# Reading a binder's interface, mutation by mutation

The binder covers a patch of its target with greasy side chains in the middle and positive charges around them. The target is an anti-sigma factor antagonist from Deferribacterales, and the sequence shown may be one domain of it. The binder is a minibinder of 73 residues. Every structure and every outcome here comes from computation, not from a laboratory measurement, so whether any of these designs really binds is unknown.

Target sequence: MAFNSENTEFGGKLFETLYPINELDSYNGEELKKYTVEVVSGIDAVIINFTKVSYLNSSGLRELIQILKLMKENNKSFFLTSVNKEIMKIFVSTNLNRLFSIHESNEDAMKSFA

Starting design: MATEEERREFLRILREILEILEKIEEKIESEQLRKFFLMIYDIVESSIGDEPDVELFKELKGVVLEFYRENFQ

Structure prediction before any mutation:
């Protein structure tokens, strides 16, 4: 499964935004992680935009935590945006919403980075 | 590059998280939440050999401990 990506400059910082589709599971999550590895040195932050994501399972969450580790190891920021209510319940019920930086929109995430 | 002190602190934090997760597993009733916490356990355990990341795992410990206290105390 492919995902779209875009590079955006905001406030003198470079953001790479990834748009996974449908399910975030071990397969799609691993592809996001591989892509993040390829781009991390050239950007200041990664945003994963959940607009088209309808489902998150534990394997997908594992990959999100792995990406968070990667970004922190490289001293770069990591944001989740546009998470729907069903998926937000997963983050809230596990308290993992307190580990990730989650914003309503890409713009909100980029403004918070400054 | 991590100092021996940083590695020691890192491993202590990981062990504390694993202990909390074991307590959660004993008490949690939701099978869906059980799967998420078991996966977190696997991540923490697999991190033992990794480069220390004290700040990330301190945050994770706080998240897991707060969950335990809010739900089982």
């Amino acid at each position: 499964m492919a995902f779209n990506s875009e590079n955006t400059e905001f406030g003198g910082k470079l953001f790479e935004t990834l748009y996974p589709i449908n399910e975030l599971d071990s397969y799609n999550g691993e592809e996001l992680k591989k892509y993040t590895v390829e781009v991390v040195s050239g950007i200041d932050a990664v945003i994963i935009n959940f607009t088209k994501v309808s489902y998150l399972n534990s394997s997908g969450l594992r990959e999100l935590i792995q990406i968070l580790k990667l970004m922190k190891e490289n001293n770069k920021s990591f944001f989740l945006t546009s998470v729907n209510k069903e998926i937000m319940k997963i983050f809230v019920s596990t308290n993992l919403n307190r580990l990730f930086s989650i914003h309503e929109s890409n713009e909100d995430a980029m403004k918070s980075f400054a | 590059m991590a100092t021996e002190e940083e590695r020691r602190e890192f491993l202590r934090i990981l062990r504390e998280i694993l202990e909390i997760l074991e307590k959660i597993e004993e008490k949690i009733e939701s099978e869906q939440l059980r799967k998420f916490f078991l996966m977190i356990y696997d991540i923490v355990e697999s991190s033992i050999g990794d480069e220390p990341d004290v700040e990330l795992f301190k945050e994770l410990k706080g998240v897991v401990l707060e969950f335990y206290r809010e739900n089982f105390q």

On the target, the greasy part of the patch includes Leu61, Ile65, Leu68, Ile90, Leu96 and Leu99. Arg62, Lys69, Lys72 and Arg98 bring positive charge, while Ser58, Ser93, Thr94 and Asn95 add small or polar surface. The binder meets this patch with its second and third helices. In the starting model, binder Phe36 sits among Asn57, Ser58, Leu61, Ile90 and Thr94, and binder Leu56 lies against Leu68, Lys69 and Lys72. Each design below changes one or two binder residues in the parent, the best design so far.

## Glu66 to Gln

Q: Binder Glu66, on the third helix, forms a salt bridge with target Arg98. What happens when the mutation Glu66 to Gln removes its charge but keeps its polarity?

A: The design is predicted to bind far more tightly, and Gln66 is carried forward in the new parent. Gln66 hydrogen-bonds to both Asn95 and Arg98 of the target and also packs against Asn95. A neutral amide probably suits this mixed pair better than a carboxylate does.

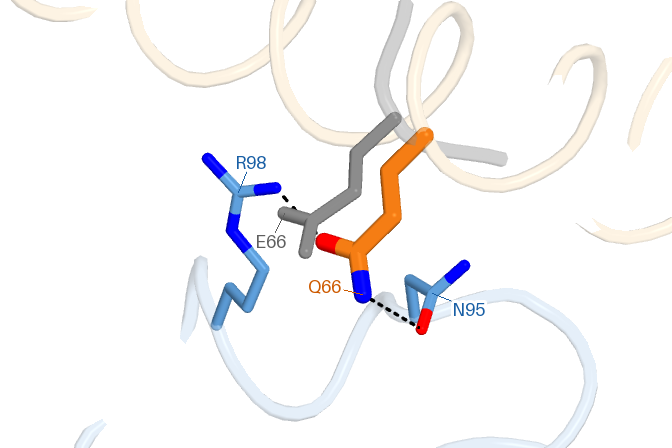
Close-up of Glu66 to Gln, with the old side chain in gray, the new one in orange, and target residues Asn95 and Arg98 in blue. Dashes in these pictures mark polar contacts in a single prediction; the description keeps to bonds found in a majority of the models.

## Phe37 to Gln with Gly62 to Ile

Q: Phe37, on the second helix, rests on target Thr94, and Gly62, on the third, hydrogen-bonds to Arg98 through its backbone. How does the parent take Phe37 to Gln together with Gly62 to Ile?

A: This pair is computed to be strongly unfavorable, so the parent stands. The binder can no longer be placed reliably, which leaves no new contacts to interpret. Losing an aromatic ring and adding bulk at a glycine could each do harm, and the design cannot separate them.

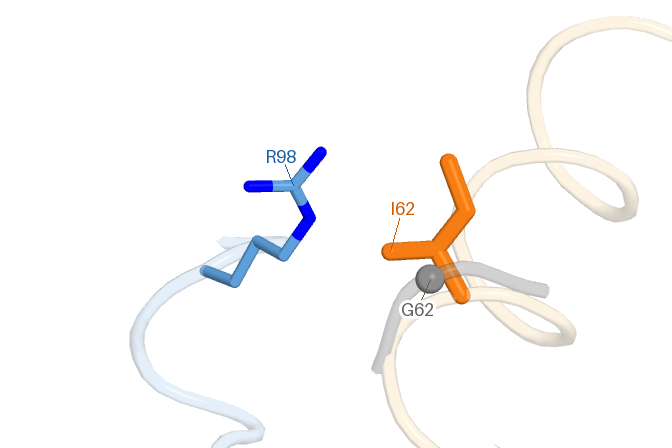
Close-up of Gly62 to Ile, with target residue Arg98.

## Glu55 to Asp with Glu70 to His

Q: Two acidic residues of the third helix change at once: Glu55, in a salt bridge with target Lys72, becomes Asp, and Glu70, hydrogen-bonded to Asn95, becomes His. What follows?

A: Affinity is expected to be greatly reduced, and neither mutation is kept. Asp55 and His70 both lack a lasting contact with the target. Asp is shorter than Glu, which may explain the lost link to Lys72, but the share of each mutation is unknown.

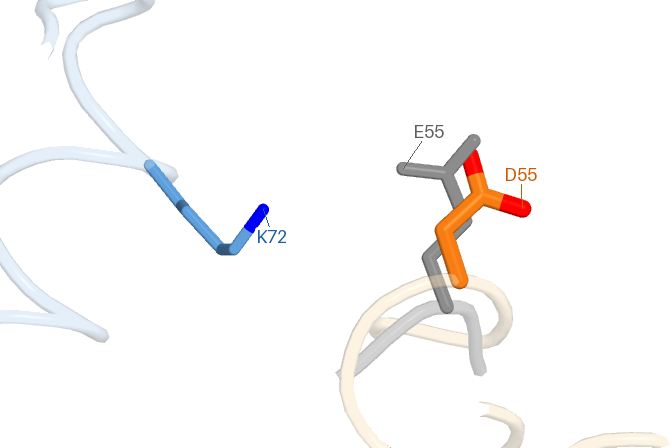
Close-up of Glu55 to Asp, with target residue Lys72.

## Glu55 to Tyr with Leu56 to Tyr

Q: In the parent, Glu55 pairs with Lys72, and its neighbor Leu56 packs against Leu68, Lys69 and Lys72. Can tyrosine serve at both positions?

A: The model says no: this design is predicted to bind far more weakly, and the parent is unchanged. Tyr55 finds no lasting partner, while Tyr56 keeps Leu68 and Lys72 but loses Lys69. Glu59 picks up a salt bridge with Lys72, evidently too little to compensate. The loss of negative charge at position 55 may contribute.

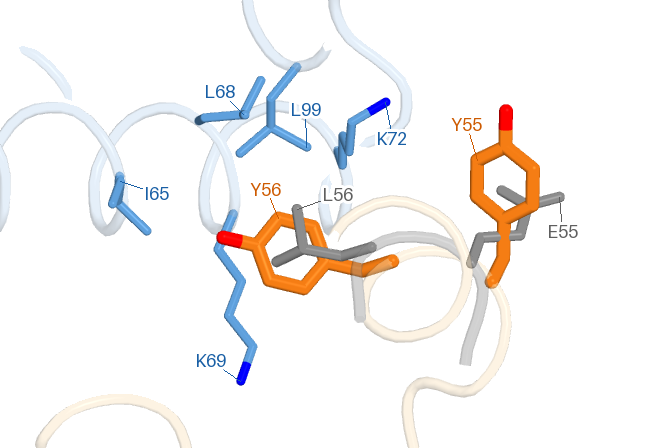
Close-up of Leu56 to Tyr and Glu55 to Tyr, with target residues Ile65, Leu68, Lys69, Lys72 and Leu99.

## Phe36 to Arg with Leu56 to Pro

Q: Phe36 is buried among target Leu56, Asn57, Ser58, Leu61 and Ile90, and binder Leu56 covers Leu68, Lys69 and Lys72. What if they become Arg and Pro?

A: A large loss of affinity is expected, and the parent remains in place. No dependable placement of this binder emerges. Arginine brings charge to a largely greasy site and proline tends to disrupt helices, so either mutation might be responsible.

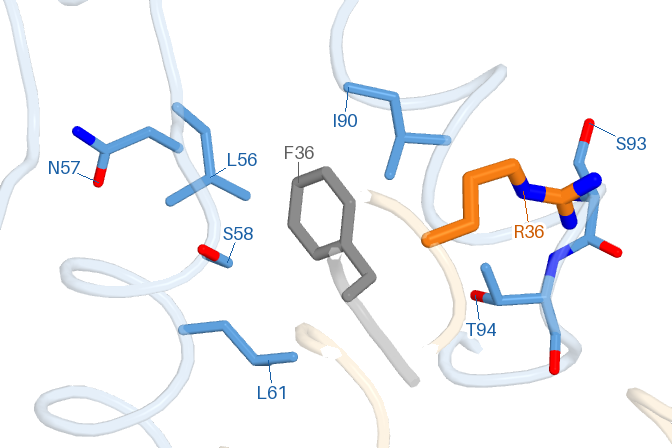
Close-up of Phe36 to Arg, laid onto the earlier design's pose, with target residues Leu56, Asn57, Ser58, Leu61, Ile90, Ser93, Thr94.

## Gln66 to Val

Q: Gln66 hydrogen-bonds to target Asn95 and Arg98. Does Gln66 to Val, a purely greasy replacement, do as well?

A: Here the mutation stands alone, and it is computed to be highly unfavorable; Gln66 stays. Val66 only grazes Asn95 and Arg98. Valine's side chain cannot hydrogen-bond, which likely leaves these two polar residues poorly satisfied.

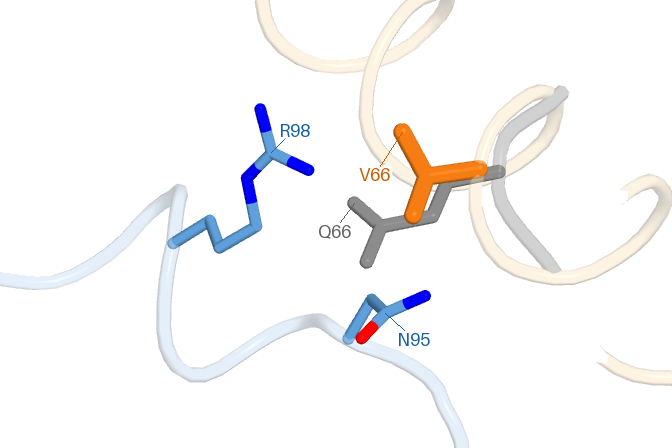
Close-up of Gln66 to Val, with target residues Asn95 and Arg98.

## Leu56 to Lys

Q: Binder Leu56 lies over target Leu68, Lys69 and Lys72. How does a positive charge fare there, with Leu56 to Lys as the only change?

A: The design is predicted to bind far more weakly than the parent, which is retained. Its position on the target is too uncertain for contacts to be read. The likely problem is a lysine placed beside two target lysines, where like charges repel.

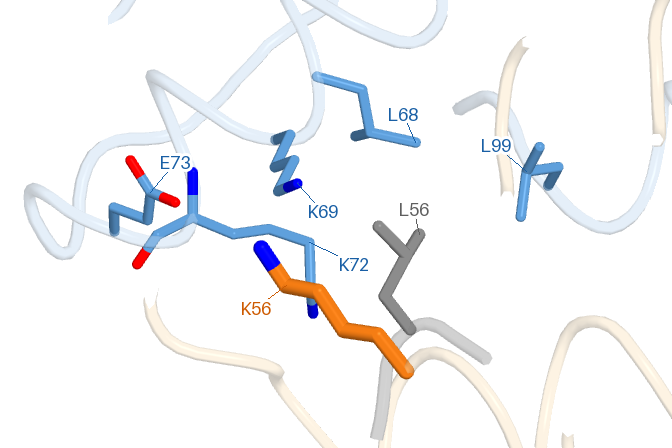
Close-up of Leu56 to Lys, laid onto the earlier design's pose, with target residues Leu68, Lys69, Lys72, Glu73 and Leu99.

## Leu60 to Arg with Phe67 to His

Q: Leu60 skims target Leu99, and Phe67, further along the third helix, packs against Ser93. What do Leu60 to Arg and Phe67 to His do together?

A: They are expected to reduce affinity sharply, so both are dropped. The model offers no trustworthy placement and hence no contacts to explain the result. Added charge near Leu99 is one possible cause, but the effects of the two mutations remain entangled.

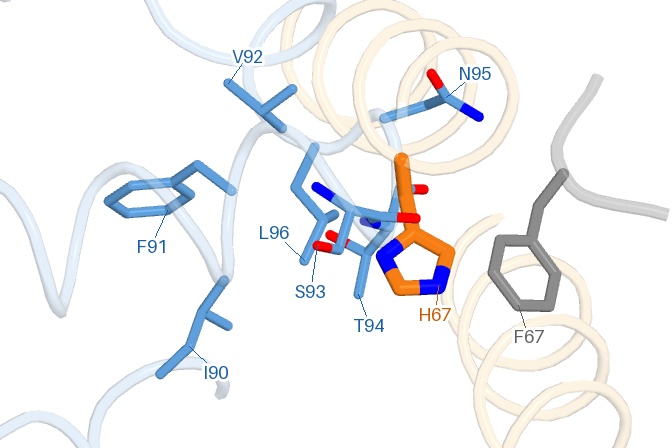
Close-up of Phe67 to His, laid onto the earlier design's pose, with target residues Ile90, Phe91, Val92, Ser93, Thr94, Asn95 and Leu96.

## Asp42 to Pro with Glu70 to Asp

Q: Asp42, on the second helix, forms a salt bridge with target Arg62, and Glu70 hydrogen-bonds to Asn95. What becomes of the parent with Asp42 to Pro and Glu70 to Asp?

A: By computation this is a heavily unfavorable combination, and the parent holds. Again the binder has no reliable placement. Proline removes the charge that faced Arg62 and may also disturb the helix, though the shortened residue 70 could matter too.

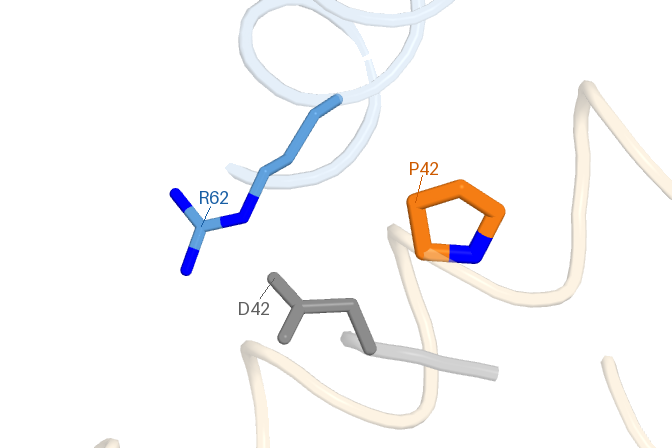
Close-up of Asp42 to Pro, with target residue Arg62.

## Ile43 to Phe with Leu56 to Phe

Q: Ile43 packs on target Arg62 and Ile65, and binder Leu56 on Leu68, Lys69 and Lys72. What does a phenylalanine at each position bring?

A: The pair is predicted to bind more tightly, and both mutations enter the new parent. Phe43 packs on Ile65 and the target's own Gln66, while Phe56 keeps all three of its predecessor's contacts. Met39 also reaches Leu61 and Ile65. Larger aromatic surfaces probably cover this greasy area better, although the gain cannot be assigned to either one.

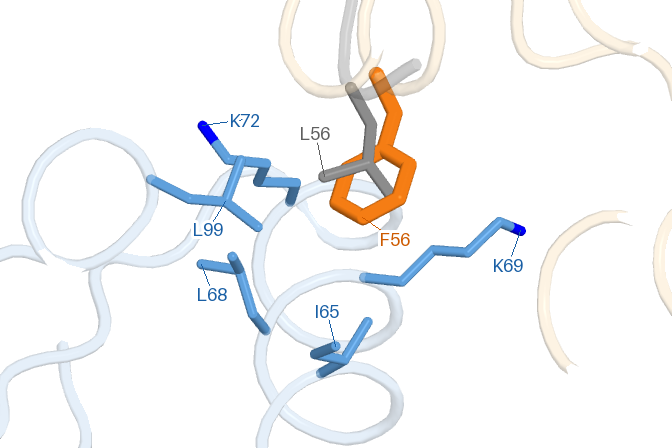
Close-up of Leu56 to Phe, with target residues Ile65, Leu68, Lys69, Lys72 and Leu99.

## Lys35 to Asn

Q: Lys35 sits at the fringe of the interface, only just reaching target Ser58. Does Lys35 to Asn matter?

A: Computed affinity is essentially unchanged, and the parent keeps its lysine. Asn35 touches Ser58 just as lightly, so this position probably contributes little.

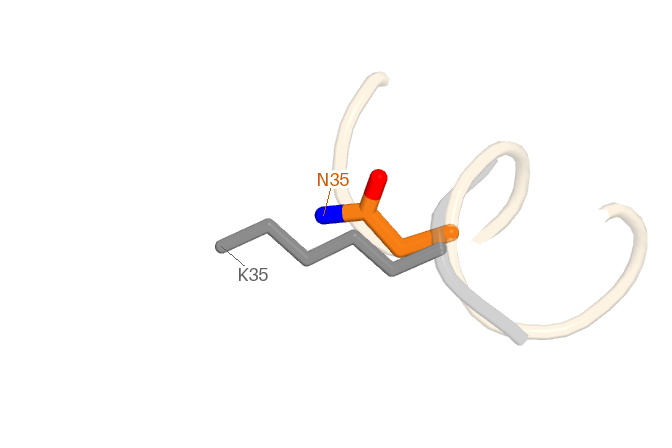
Close-up of Lys35 to Asn, with no target residue close enough to be drawn.

## Ser46 to Asp

Q: Ser46, on the second helix, hydrogen-bonds to target Arg62. What does Ser46 to Asp change?

A: The predicted outcome is neutral, and Ser46 remains. Asp46 forms a salt bridge with Arg62 in place of the hydrogen bond. One polar contact seems simply to replace another.

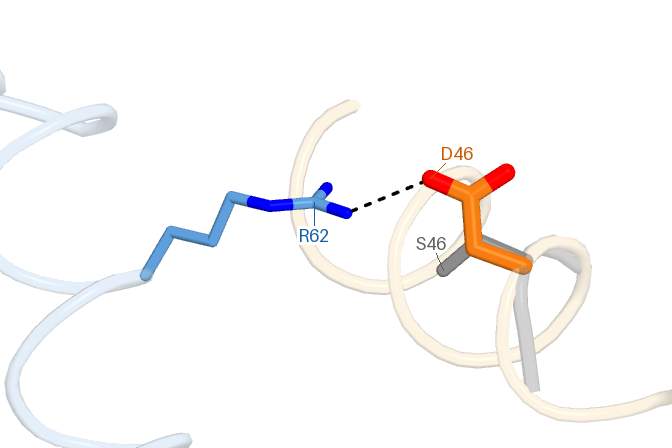
Close-up of Ser46 to Asp, with target residue Arg62.

## Phe67 to Asn

Q: In the current parent, Phe67 packs on target Thr94 and Asn95. How does the small, polar side chain of Phe67 to Asn compare?

A: It is expected to enhance affinity, and Asn67 joins the parent. Its side chain hydrogen-bonds to the backbone of Ser93 and Thr94 and still packs on Asn95. Binder Gln66 also regains a hydrogen bond to Asn95. A polar amide plausibly suits this polar stretch better than a greasy ring.

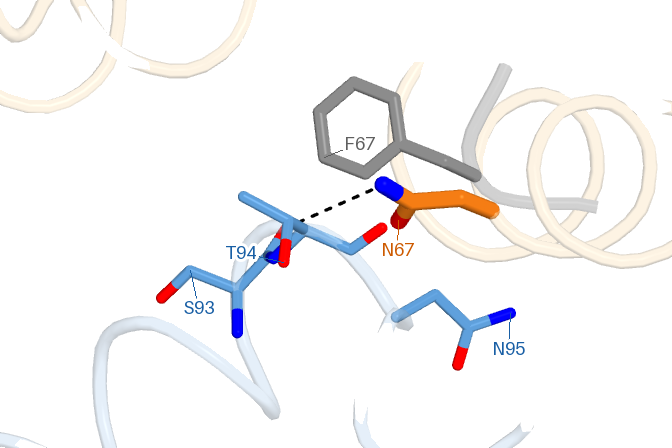
Close-up of Phe67 to Asn, with target residues Ser93, Thr94 and Asn95.

## Phe37 to Tyr

Q: Phe37 packs on target Thr94. What does the added hydroxyl of Phe37 to Tyr do?

A: There is no meaningful predicted change, and Phe37 is kept. Tyr37 still packs on Thr94 and hydrogen-bonds to the backbone of Ser93. Meanwhile, Asn67 loses its hydrogen bonds to Ser93 and Thr94, and Gln66 loses its own to Asn95, so the gain may be offset nearby.

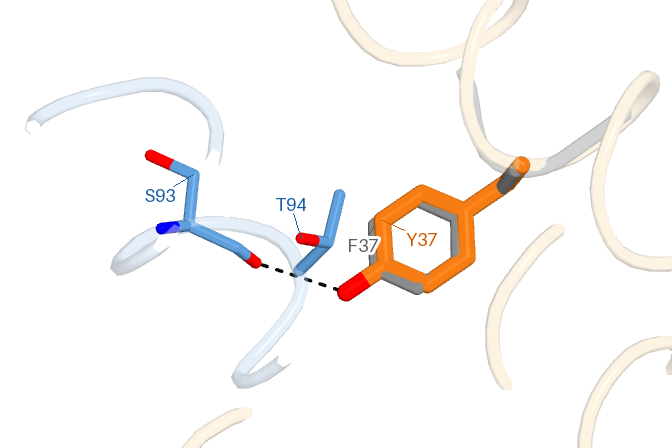
Close-up of Phe37 to Tyr, with target residues Ser93 and Thr94.

## Gln32 to Met with Glu59 to Gln

Q: Gln32 has no lasting target contact, whereas Glu59 forms a salt bridge with Lys72 and packs on Leu99. What is the effect of Gln32 to Met plus Glu59 to Gln?

A: The two roughly match the parent in computed affinity, and neither is adopted. Met32 still lacks a lasting contact, and Gln59 hydrogen-bonds to Lys72 but no longer packs on Leu99. A hydrogen bond may largely stand in for the salt bridge here, unless the two mutations offset each other.

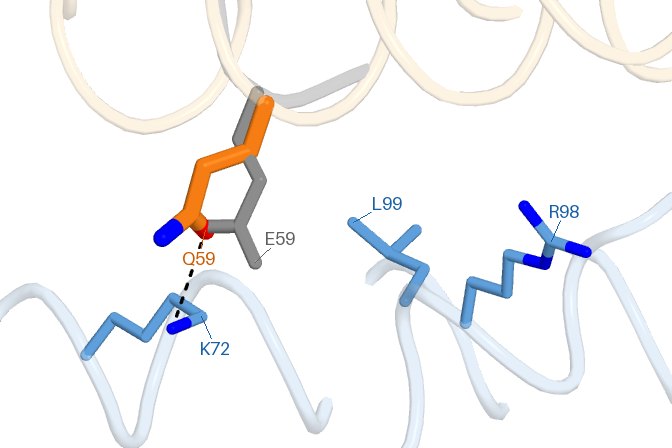
Close-up of Glu59 to Gln, with target residues Lys72, Arg98 and Leu99.

## Phe43 to Val with Glu59 to Asn

Q: Phe43 packs on target Ile65, and Glu59 engages Lys72 and Leu99. What happens when both shrink, to Val and Asn?

A: The design is predicted to bind far more weakly, leaving the parent as it was. Val43 packs on Arg62 instead of Ile65, while Asn59 merely brushes Leu99 and loses Lys72. Both side chains are smaller, which may cost reach and coverage, but their effects are not separated.

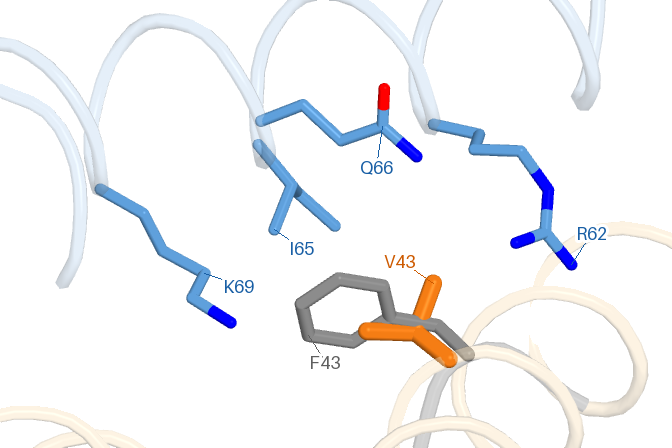
Close-up of Phe43 to Val, with target residues Arg62, Ile65, Gln66 and Lys69.

## Phe56 to Leu

Q: Phe56 packs on target Ile65, Leu68, Lys69 and Lys72. With Phe43 and Asn67 now in place, what does Phe56 to Leu do on its own?

A: It is computed to be strongly unfavorable, and Phe56 stays. Leu56 keeps Lys69 and Lys72 but loses Ile65 and Leu68. Asp53 also gives up its contacts with Lys69, though Asp50 gains a salt bridge there. The smaller, non-aromatic side chain probably covers too little of the greasy surface.

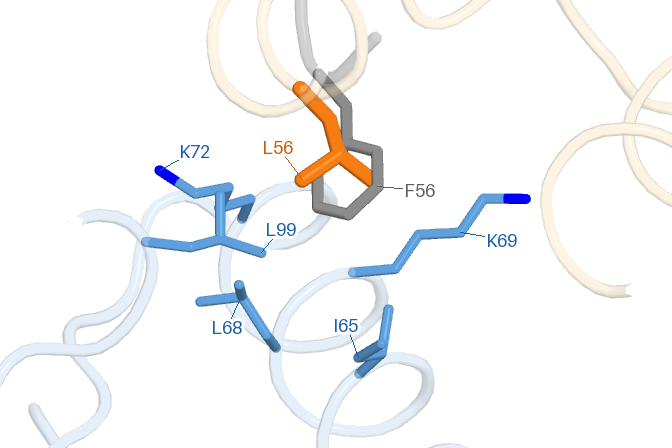
Close-up of Phe56 to Leu, with target residues Ile65, Leu68, Lys69, Lys72 and Leu99.

## The best design and what this target wants

The overall best design carries Phe43, Phe56, Gln66 and Asn67, and is predicted to bind far more tightly than the starting design.

Final design: MATEEERREFLRILREILEILEKIEEKIESEQLRKFFLMIYDFVESSIGDEPDVEFFKELKGVVLQNYRENFQ

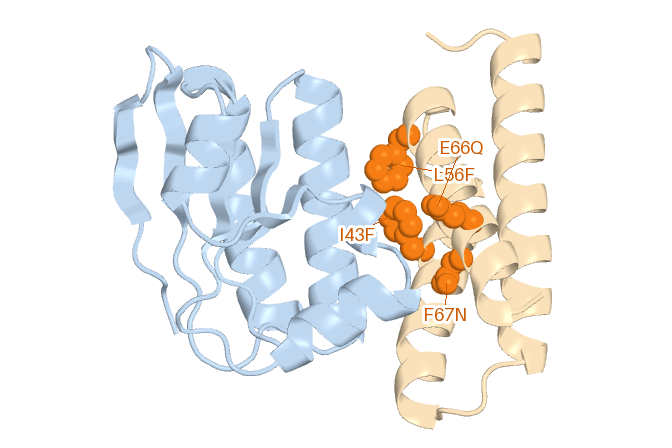
The whole final complex, with the target in pale blue, the binder in pale orange, and the side chains that differ from the start as orange spheres.

The predictions favor a large aromatic side chain at binder position 56, against target Ile65, Leu68, Lys69 and Lys72. Phenylalanine does best there; lysine alone and, in the later parent, leucine alone are both costly. Phenylalanine at 43 looks helpful over Ile65, but it was only tested alongside other changes.

Near target Ser93, Thr94, Asn95 and Arg98, the predictions favor neutral, polar amides: glutamine at 66, where both glutamate and valine do worse, and asparagine at 67. Position 37 accepts phenylalanine or tyrosine equally well.

Around the target's lysines and arginines, acidic or neutral polar side chains look suitable. Position 46 tolerates serine or aspartate facing Arg62, and 59 seems to tolerate glutamate or glutamine near Lys72. Keeping Glu55, Glu70, Asp42 and Phe36 is prudent, though every change there came with a partner. What to avoid most clearly is a positive charge at 56 and a purely greasy side chain at 66; proline within the helices is a likely hazard, but not an isolated one.